An exposed strand edge presents backbone groups that need hydrogen-bond partners, while the greasy side chains beside it need shelter from water. A binder has to serve both at once. That was the problem posed by this site, a stretch of strand and neighbouring helix on a bacterial transcription factor zinc-finger domain-containing protein.

The target sequence: MNCPVCRKAMVVLELNQVEIDYCVACGGIWLDAGELELLLGNSGAKDDVLKSFTPDTGTKERKIRCPICSKKMIKVICGKENKVLIDRCPNNDGLWFDEGELYQIVKMGGLGENDKVTEMLKDMLGAHLFTDEHRRVRR

The starting design, an 87-residue minibinder: NDNFIELEEYTIEIGGEEYNVLEVRIPRRYGFIFLKLLFKLGLNPYRAIFEEDSFTAFIKELKKKKKRFKRKDKITKKVLKIIKALQ

Here is the predicted structure of the unmutated complex.
């Protein structure tokens, strides 16, 4: 599967037994449909996060294409107070998260700093920021 | 114990076609920094597996390879530089 932003091959890895696709080049993450729910587990804020998704009609960011079906993805806002803008496949293939966005969402979902998901996402973000290669790709 | 960063090639089948892919096993600690380093060196694995509690053994093995290094282990040298910067 290729990154929808930089078009480089993504790496499959496990985040708490959920297989995800990670772009080493840009730090983005692809989740198949249903995988965000699995990552949030039984956290107390899970339902609030999942119910907070609303279509974004005000942002004029460039639309990227789904890495599976190639359709232009829909911009979606997640969250209430700390809103995060993500991409959703119109065919429900999955969700795309830019660098750091999934970390913000799992924190909104109530995962603590000691949760394995939170720790891995924090390490992904730290490793990406440590290398200067992707600082120029902020969008 | 030479395979602290372990590289395995295997075949997967997608839609009736076979693909030769690379899997890497790396320490969980600083593992994403190592993954970024591998990517910069042109090694683009299909799958990464992170091994818990392997960092001390990893450092010991890298130091052992550095002592035996003559000229041509660019990956080992760069990984050791990055580990020093993190400590």
């Amino acid at each position: 599967m290729n990154c929808p932003v930089c078009r480089k091959a993504m790496v499959v890895l496990e985040l708490n037994q959920v297989e995800i696709d990670y772009c080493v080049a840009c730090g983005g993450i692809w989740l198949d449909a249903g995988e965000l729910e699995l990552l949030l587990g039984n956290s107390g804020a899970k339902d609030d996060v999942l119910k907070s998704f609303t279509p974004d009609t005000g942002t004029k960011e460039r639309k990227i294409r789904c890495p599976i079906c190639s359709k232009k993805m829909i911009k979606v806002i997640c969250g209430k107070e700390n809103k995060v803008l993500i991409d959703r496949c119109p065919n429900n293939d999955g969700l795309w998260f830019d660098e750091g966005e999934l970390y913000q969402i799992v924190k909104m979902g109530g995962l603590g700093e000691n949760d394995k998901v939170t720790e891995m996402l924090k390490d992904m973000l730290g490793a990406h920021l440590f290398t200067d290669e992707h600082r120029r790709v902020r969008r | 114990n030479d395979n602290f960063i372990e590289l395995e090639e295997y075949t997967i089948e997608i839609g009736g076609e076979e693909y030769n892919v690379l899997e890497v096993r790396i320490p969980r600690r600083y593992g994403f920094i190592f993954l970024k380093l591998l990517f910069k060196l042109g090694l683009n694995p299909y799958r990464a597996i992170f091994e818990e509690d392997s960092f001390t053994a990893f450092i010991k093995e890298l130091k052992k390879k550095k002592k035996r290094f003559k000229r041509k282990d660019k990956i080992t040298k760069k990984v050791l530089k990055i580990i020093k910067a993190l400590q």

All structures and outcomes here came from computational prediction, not measurement, and real binding may differ.

At the start, the binder's third strand paired with the target's Val12 through the backbones of Tyr46 and Ala48. On the binder's first helix, Phe32 lay against the target's Leu13, Met120, Asp123 and Met124, while Leu35, Lys36 and Phe39 gathered around the target's Val24. Each candidate was made from the working design, the best so far, and compared with it.

The first candidate, phenylalanine 32 to threonine, showed essentially no change in predicted affinity. The small threonine kept the target's Met124 and reached Ala127, but gave up Leu13, Met120 and Asp123. Elsewhere, the binder's Arg28 formed a salt bridge with the target's Glu119, and binder Ala48 gained a backbone hydrogen bond to target Glu14. Gains and losses may have cancelled, and the starting design stayed.

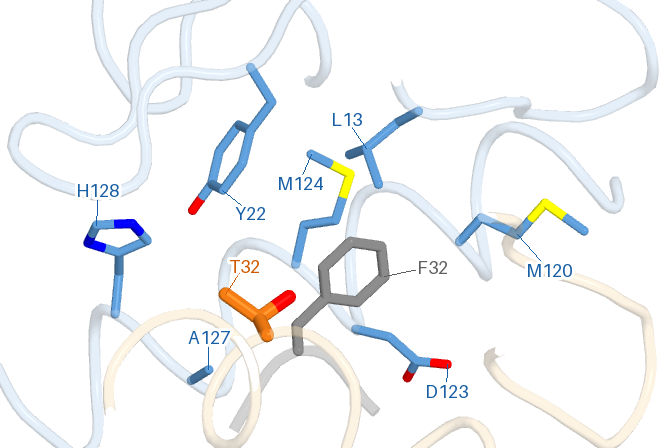
Phenylalanine 32 to threonine, with the old side chain in gray, the new one in orange and target residues, including Leu13, Met120 and Met124, in blue. In every panel, a dashed line is a polar contact in that particular model; the text follows the consensus of the predictions, so the two can differ.

Next the binder was changed by leucine 35 to tryptophan, alanine 48 to isoleucine and isoleucine 82 to lysine. Predicted binding was severely impaired, and the complex could not be modelled with confidence. Leu35 had rested against the target's Tyr22 and Val24, where tryptophan may have been too bulky, though either of the other mutations could have been responsible.

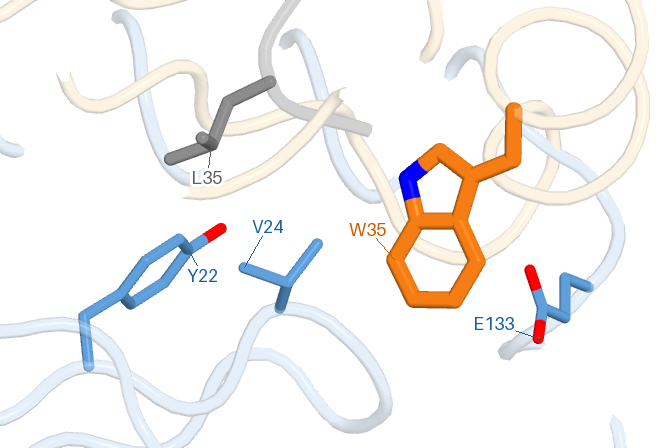
Leucine 35 to tryptophan, overlaid on the earlier design's pose, near the target's Tyr22 and Val24.

With asparagine 44 to methionine, the binder was predicted to bind more weakly than the working design. Asn44, in a loop, had only grazed the target's Ala9 and Val11. A hydrophobic side chain might seem to suit such neighbours, but the methionine had no reliable placement, so contacts could not explain the loss.

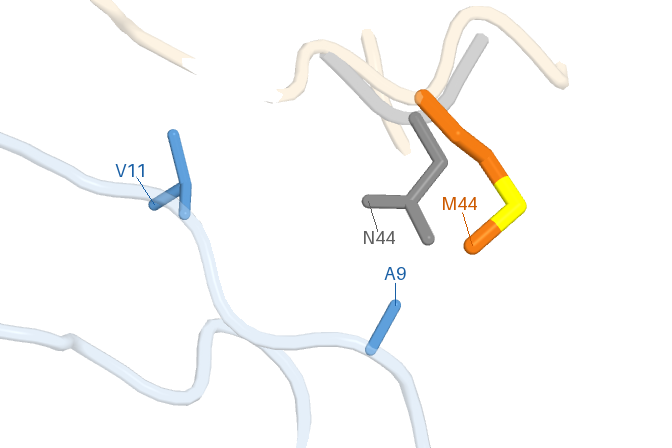
Asparagine 44 to methionine, beside the target's Ala9 and Val11.

For arginine 28 to histidine, leucine 35 to methionine and lysine 40 to isoleucine together, predicted affinity went down sharply. Arg28 had touched the target's Met120 and formed a salt bridge with Asp123, which a shorter, mostly neutral histidine would struggle to replace. With the binding geometry uncertain, that remained only one possible cause.

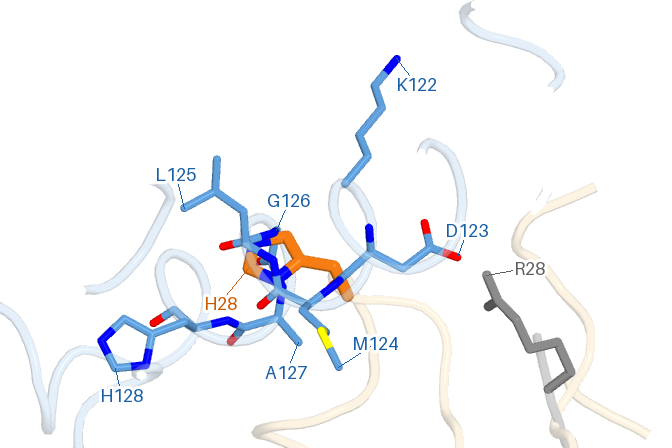
Arginine 28 to histidine, superimposed on the earlier design's pose, near the target's Asp123 and Met124.

Combining phenylalanine 32 to serine, asparagine 44 to aspartate and arginine 47 to glutamate was expected to lower affinity greatly. No dependable complex emerged. Arg47 had paired with the target's Glu19, so reversing its charge plausibly turned attraction into repulsion, while serine offered little to the hydrophobic surface that Phe32 had covered.

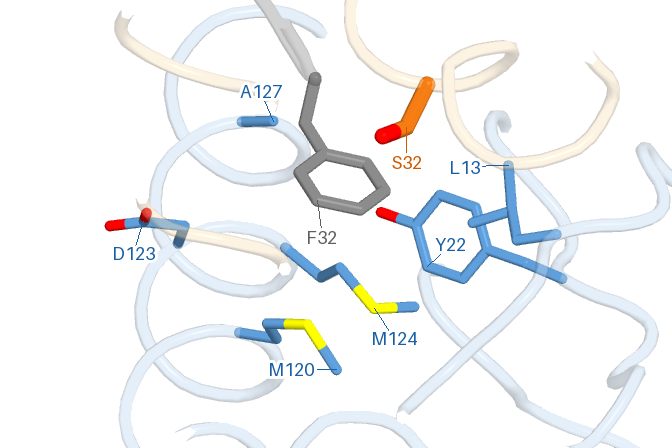
Phenylalanine 32 to serine, facing the target's Leu13, Tyr22, Met120 and Met124.

A candidate carrying phenylalanine 39 to isoleucine, proline 45 to phenylalanine and alanine 48 to arginine showed a large loss in predicted affinity. Its position on the target was also unclear. Two of the mutations put large side chains in or just before the binder's pairing strand, which may have disturbed its approach to the target's Val12.

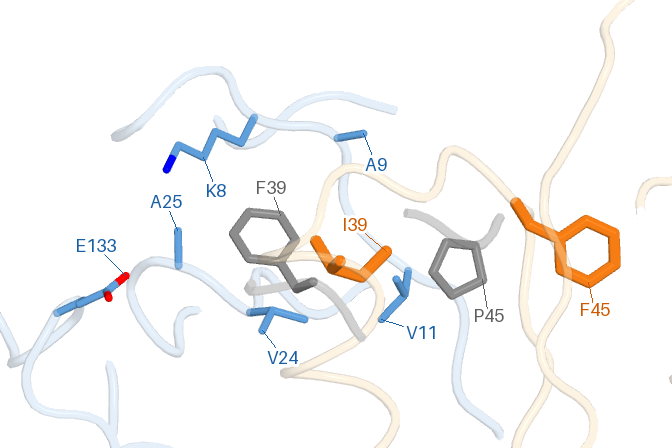
Phenylalanine 39 to isoleucine and proline 45 to phenylalanine, with the target's Lys8, Val11, Val24 and Ala25.

The binder was then changed by asparagine 44 to valine. Predicted binding was greatly enhanced. Valine settled against the target's Ala9, which asparagine had only brushed. Elsewhere, the binder's Phe32 reached the target's Tyr22, and binder Ala48 and Ile49 engaged target Glu14 through backbone and side chain respectively, although some other hydrophobic contacts lapsed. Since methionine had fared worse here, greasiness alone was unlikely to be the reason; a short, branched side chain probably seated the loop better. This became the working design.

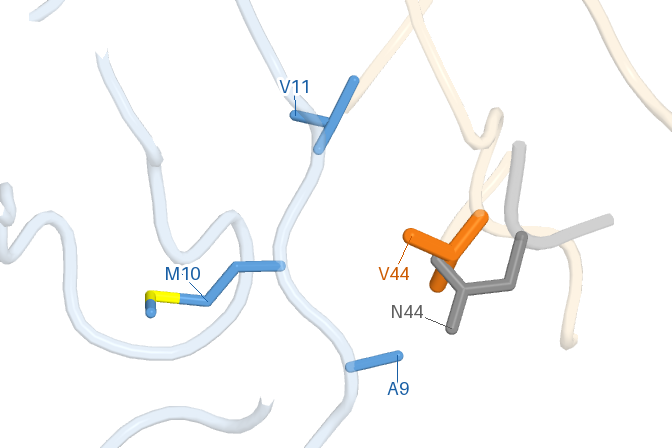
Asparagine 44 to valine, alongside the target's Ala9, Met10 and Val11.

With phenylalanine 39 to asparagine and phenylalanine 50 to leucine, the candidate was predicted to bind more strongly than the working design. Asn39 kept the target's Val24 but let go of Lys8 and Ala25. Leu50 did what the ring had done, touching the target's Leu13 and Met120 while its backbone bonded to Glu14. The binder's Leu35 also regained the target's Val24. Smaller side chains may have let the helix settle, but neither mutation could be credited alone. Both were carried forward.

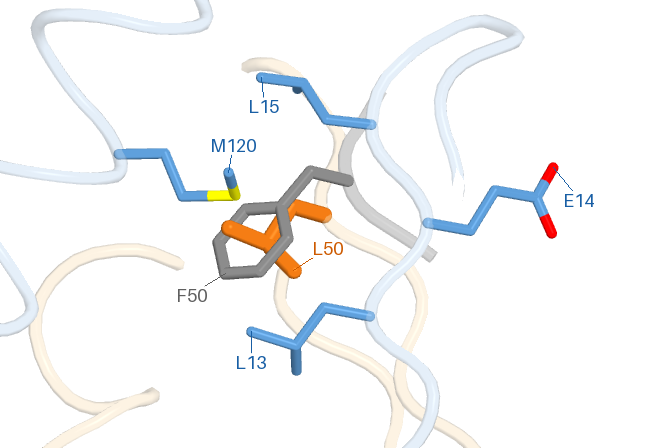
Phenylalanine 50 to leucine, next to the target's Leu13, Glu14 and Met120.

Predicted affinity for arginine 28 to histidine, phenylalanine 32 to methionine and alanine 48 to asparagine fell steeply. His28 hydrogen-bonded to the target's Asp123, and Asn48 added a bond to the backbone of target Val12. However, Met32 lost the target's Met120 and Asp123 while picking up Ala127, and the binder's Tyr46 lost its backbone pairing with target Val12. The new polar contacts apparently could not make up for what went.

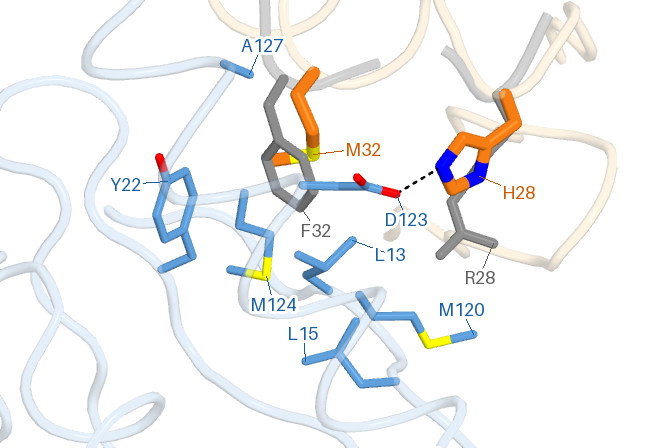
Phenylalanine 32 to methionine and arginine 28 to histidine, near the target's Leu13, Met120, Asp123 and Met124.

Introducing lysine 36 to glutamine, leucine 41 to tyrosine and threonine 76 to valine was expected to raise affinity. In the working design, Lys36 had leaned on the target's Val24 and Ala127. Glutamine kept both, added His128 and Thr131, and hydrogen-bonded to the backbone of Val24, a job well suited to a neutral amide. The binder's Val44 also reached the target's Val11. Tyr41 and Val76 made no lasting target contact, so Gln36 was the likeliest contributor, though it was not tested alone. All three entered the working design.

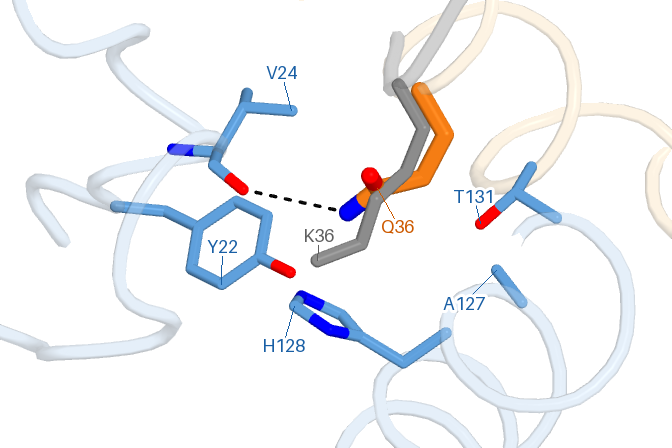
Lysine 36 to glutamine, among the target's Val24, Ala127, His128 and Thr131.

The candidate with phenylalanine 32 to asparagine, valine 44 to leucine and leucine 50 to isoleucine showed a loss in predicted affinity. Asn32 hydrogen-bonded to the target's Tyr22 and the backbone of Met124, but abandoned Leu13, Met120 and Asp123. Leu44 traded the target's Met10 for Val24, and Ile50 added Met124. Hydrogen bonds may have been a poor exchange for the ring's broad cover.

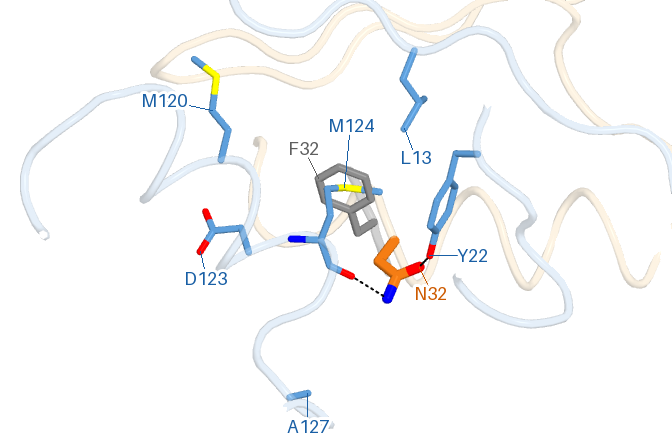
Phenylalanine 32 to asparagine, with the target's Leu13, Tyr22, Met120 and Met124.

The binder next received phenylalanine 32 to histidine, isoleucine 33 to valine and lysine 40 to arginine. The predicted result was a major impairment. Although aromatic, the more polar His32 left phenylalanine's whole patch and touched only the target's Ala127. The shorter Val33 lost the target's Ala127 and just skimmed Phe130, and Arg40 found no stable partner. Binder Leu50 also slipped off target Leu13, suggesting that the hydrophobic centre had loosened.

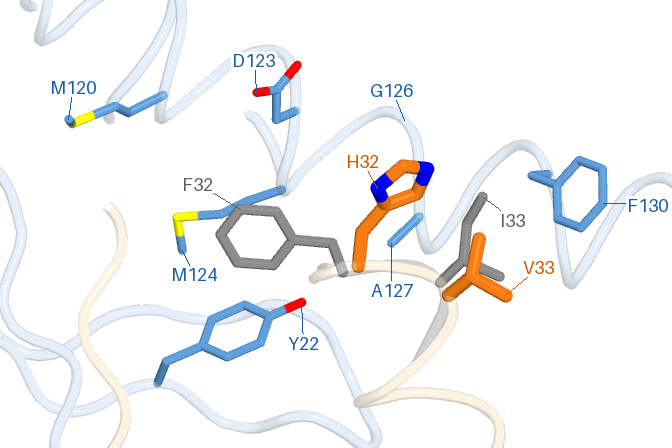
Phenylalanine 32 to histidine and isoleucine 33 to valine, near the target's Met124, Ala127 and Phe130.

With phenylalanine 32 to leucine, leucine 35 to methionine and isoleucine 49 to threonine, the binder was predicted to bind far more weakly than the working design. Met35 kept the target's Tyr22 and Val24 and added Val11, and Thr49 still touched target Glu14. Leu32, however, retained only the target's Met124, and binder Leu50 again lost target Leu13. Leucine seemingly lacked the ring's reach.

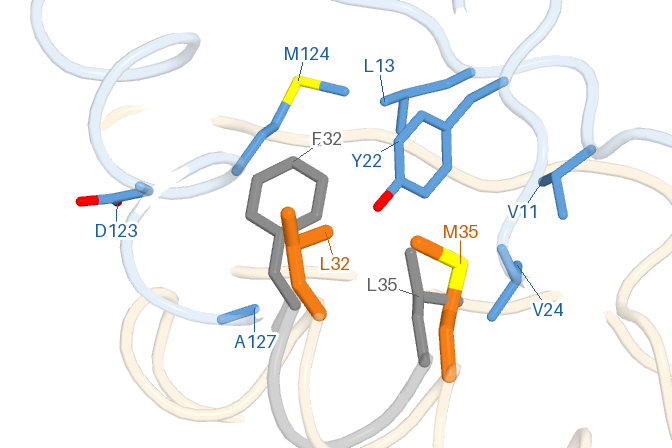
Phenylalanine 32 to leucine and leucine 35 to methionine, beside the target's Val11, Tyr22, Val24 and Met124.

For leucine 35 to histidine, lysine 40 to alanine and proline 45 to methionine, predicted affinity went down a long way. Alanine removed a positive charge lying near the target's Arg135, which could have helped. But histidine brought polarity to the target's Tyr22 and Val24, and losing proline may have slackened the binder's loop. The modelled complex was too uncertain to tell these effects apart.

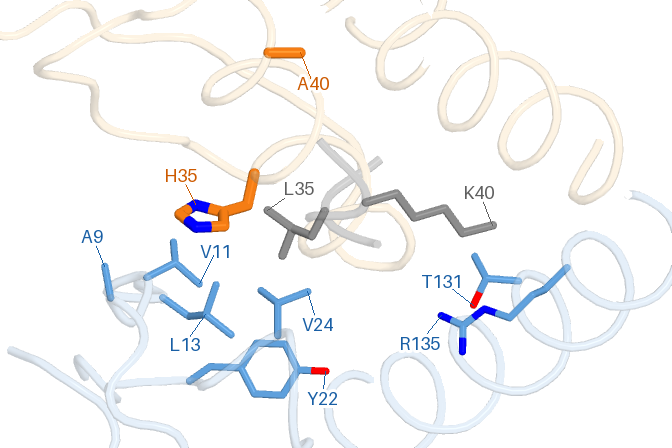
Leucine 35 to histidine and lysine 40 to alanine, laid over the earlier design's pose, with the target's Tyr22, Val24 and Arg135.

Pairing arginine 28 to tryptophan with glutamine 36 to leucine was expected to lower affinity substantially. No trustworthy arrangement was found, but the chemistry suggested a reason. Tryptophan could not keep the salt bridge to the target's Asp123, and leucine's side chain could not hydrogen-bond to the backbone of target Val24.

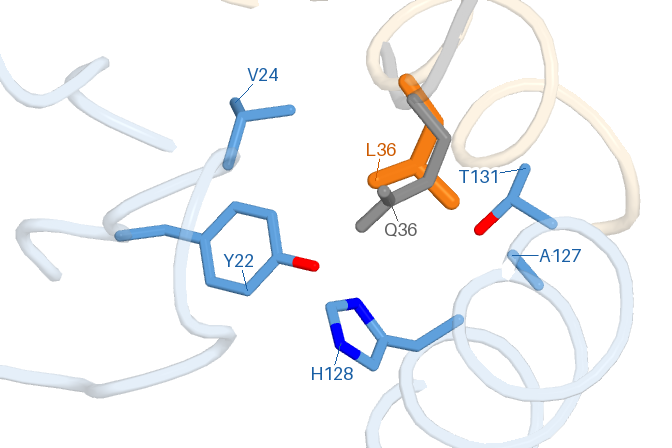
Glutamine 36 to leucine, among the target's Val24, Ala127, His128 and Thr131.

A candidate with phenylalanine 32 to leucine and proline 45 to alanine showed a large drop in predicted affinity. Leu32 again held only the target's Met124. Ala45, like proline, hardly met the target, yet neighbouring Val44 lost the target's Met10 and Val11, and binder Leu35 lost target Tyr22. Both the missing ring and a more flexible loop could have contributed.

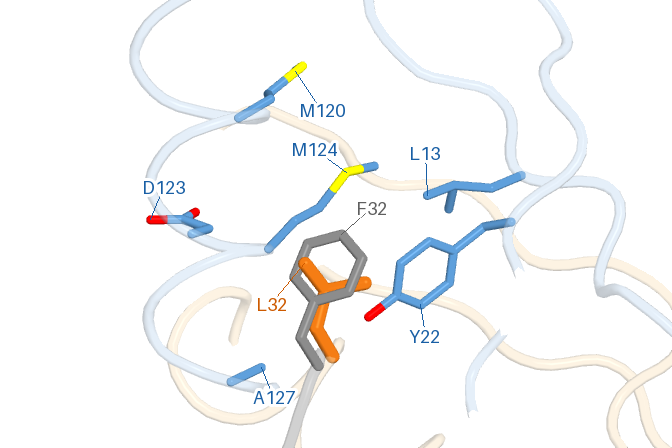
Phenylalanine 32 to leucine, facing the target's Leu13, Tyr22, Met120 and Met124.

The binder was also changed by isoleucine 33 to tryptophan, asparagine 39 to tyrosine and lysine 40 to aspartate. Predicted binding was badly impaired. Trp33 kept the target's Phe130 but lost Ala127, and Asp40 only grazed the target's Arg135 despite their opposite charges. Tyr39 restored the old ring's contacts with the target's Lys8 and Ala25, while binder Leu35 lost target Tyr22 and Val24. The bulkier side chains may have propped the helix away.

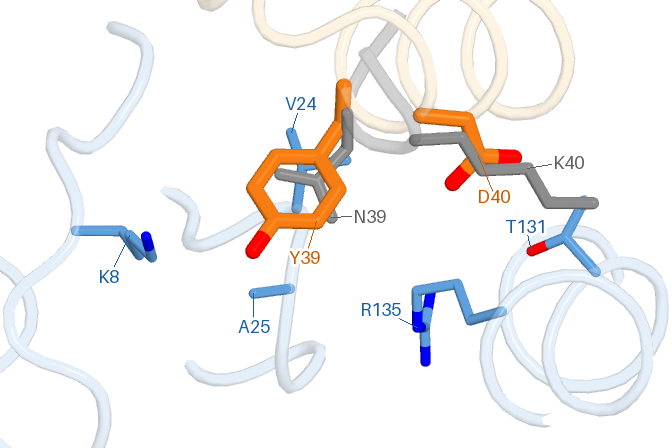
Asparagine 39 to tyrosine and lysine 40 to aspartate, near the target's Lys8, Val24, Ala25 and Arg135.

The best design overall therefore carried Gln36, Asn39, Tyr41, Val44, Leu50 and Val76. It was predicted to bind far better than the start, with a confidently modelled interface.

Its sequence: NDNFIELEEYTIEIGGEEYNVLEVRIPRRYGFIFLQLLNKYGLVPYRAILEEDSFTAFIKELKKKKKRFKRKDKIVKKVLKIIKALQ

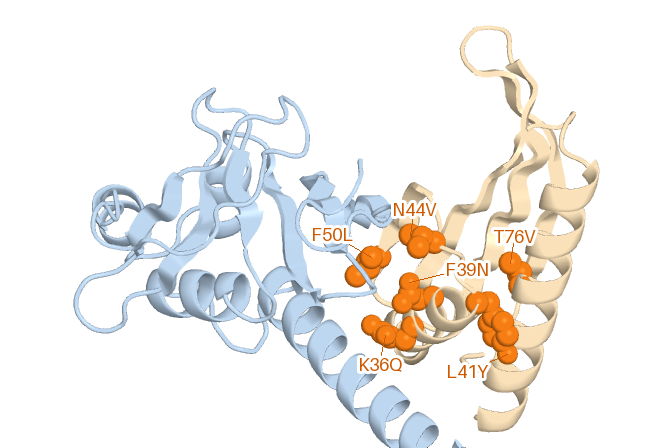
The final complex, with the target in pale blue, the binder in pale orange and side chains that differ from the start as orange spheres.

For this target, the predictions favored a binder whose backbone at positions 46, 48 and 50 paired with the target's Val12 and Glu14. The clearest single gain came from short, branched valine at binder position 44, against the target's Ala9, Met10 and Val11. Phenylalanine at binder position 32 spanned the target's Leu13, Tyr22, Met120 and Met124. Threonine was tolerated there in the starting design, but every later replacement, always made with other mutations, fared worse. Around that ring, the favored binder had medium-sized hydrophobic residues: Ile33, Leu35 and Leu50.

At the rim, the predictions favored glutamine at binder position 36 for the backbone of target Val24, a modest side chain at 39, and arginines at 28 and 47 for the target's Asp123 and its Glu14 and Glu19, respectively. They leaned against extra bulk at binder positions 33, 35, 39 and 48, a longer side chain at 44, replacing Pro45, and giving up those polar partners, though most of these warnings rested on combined mutations.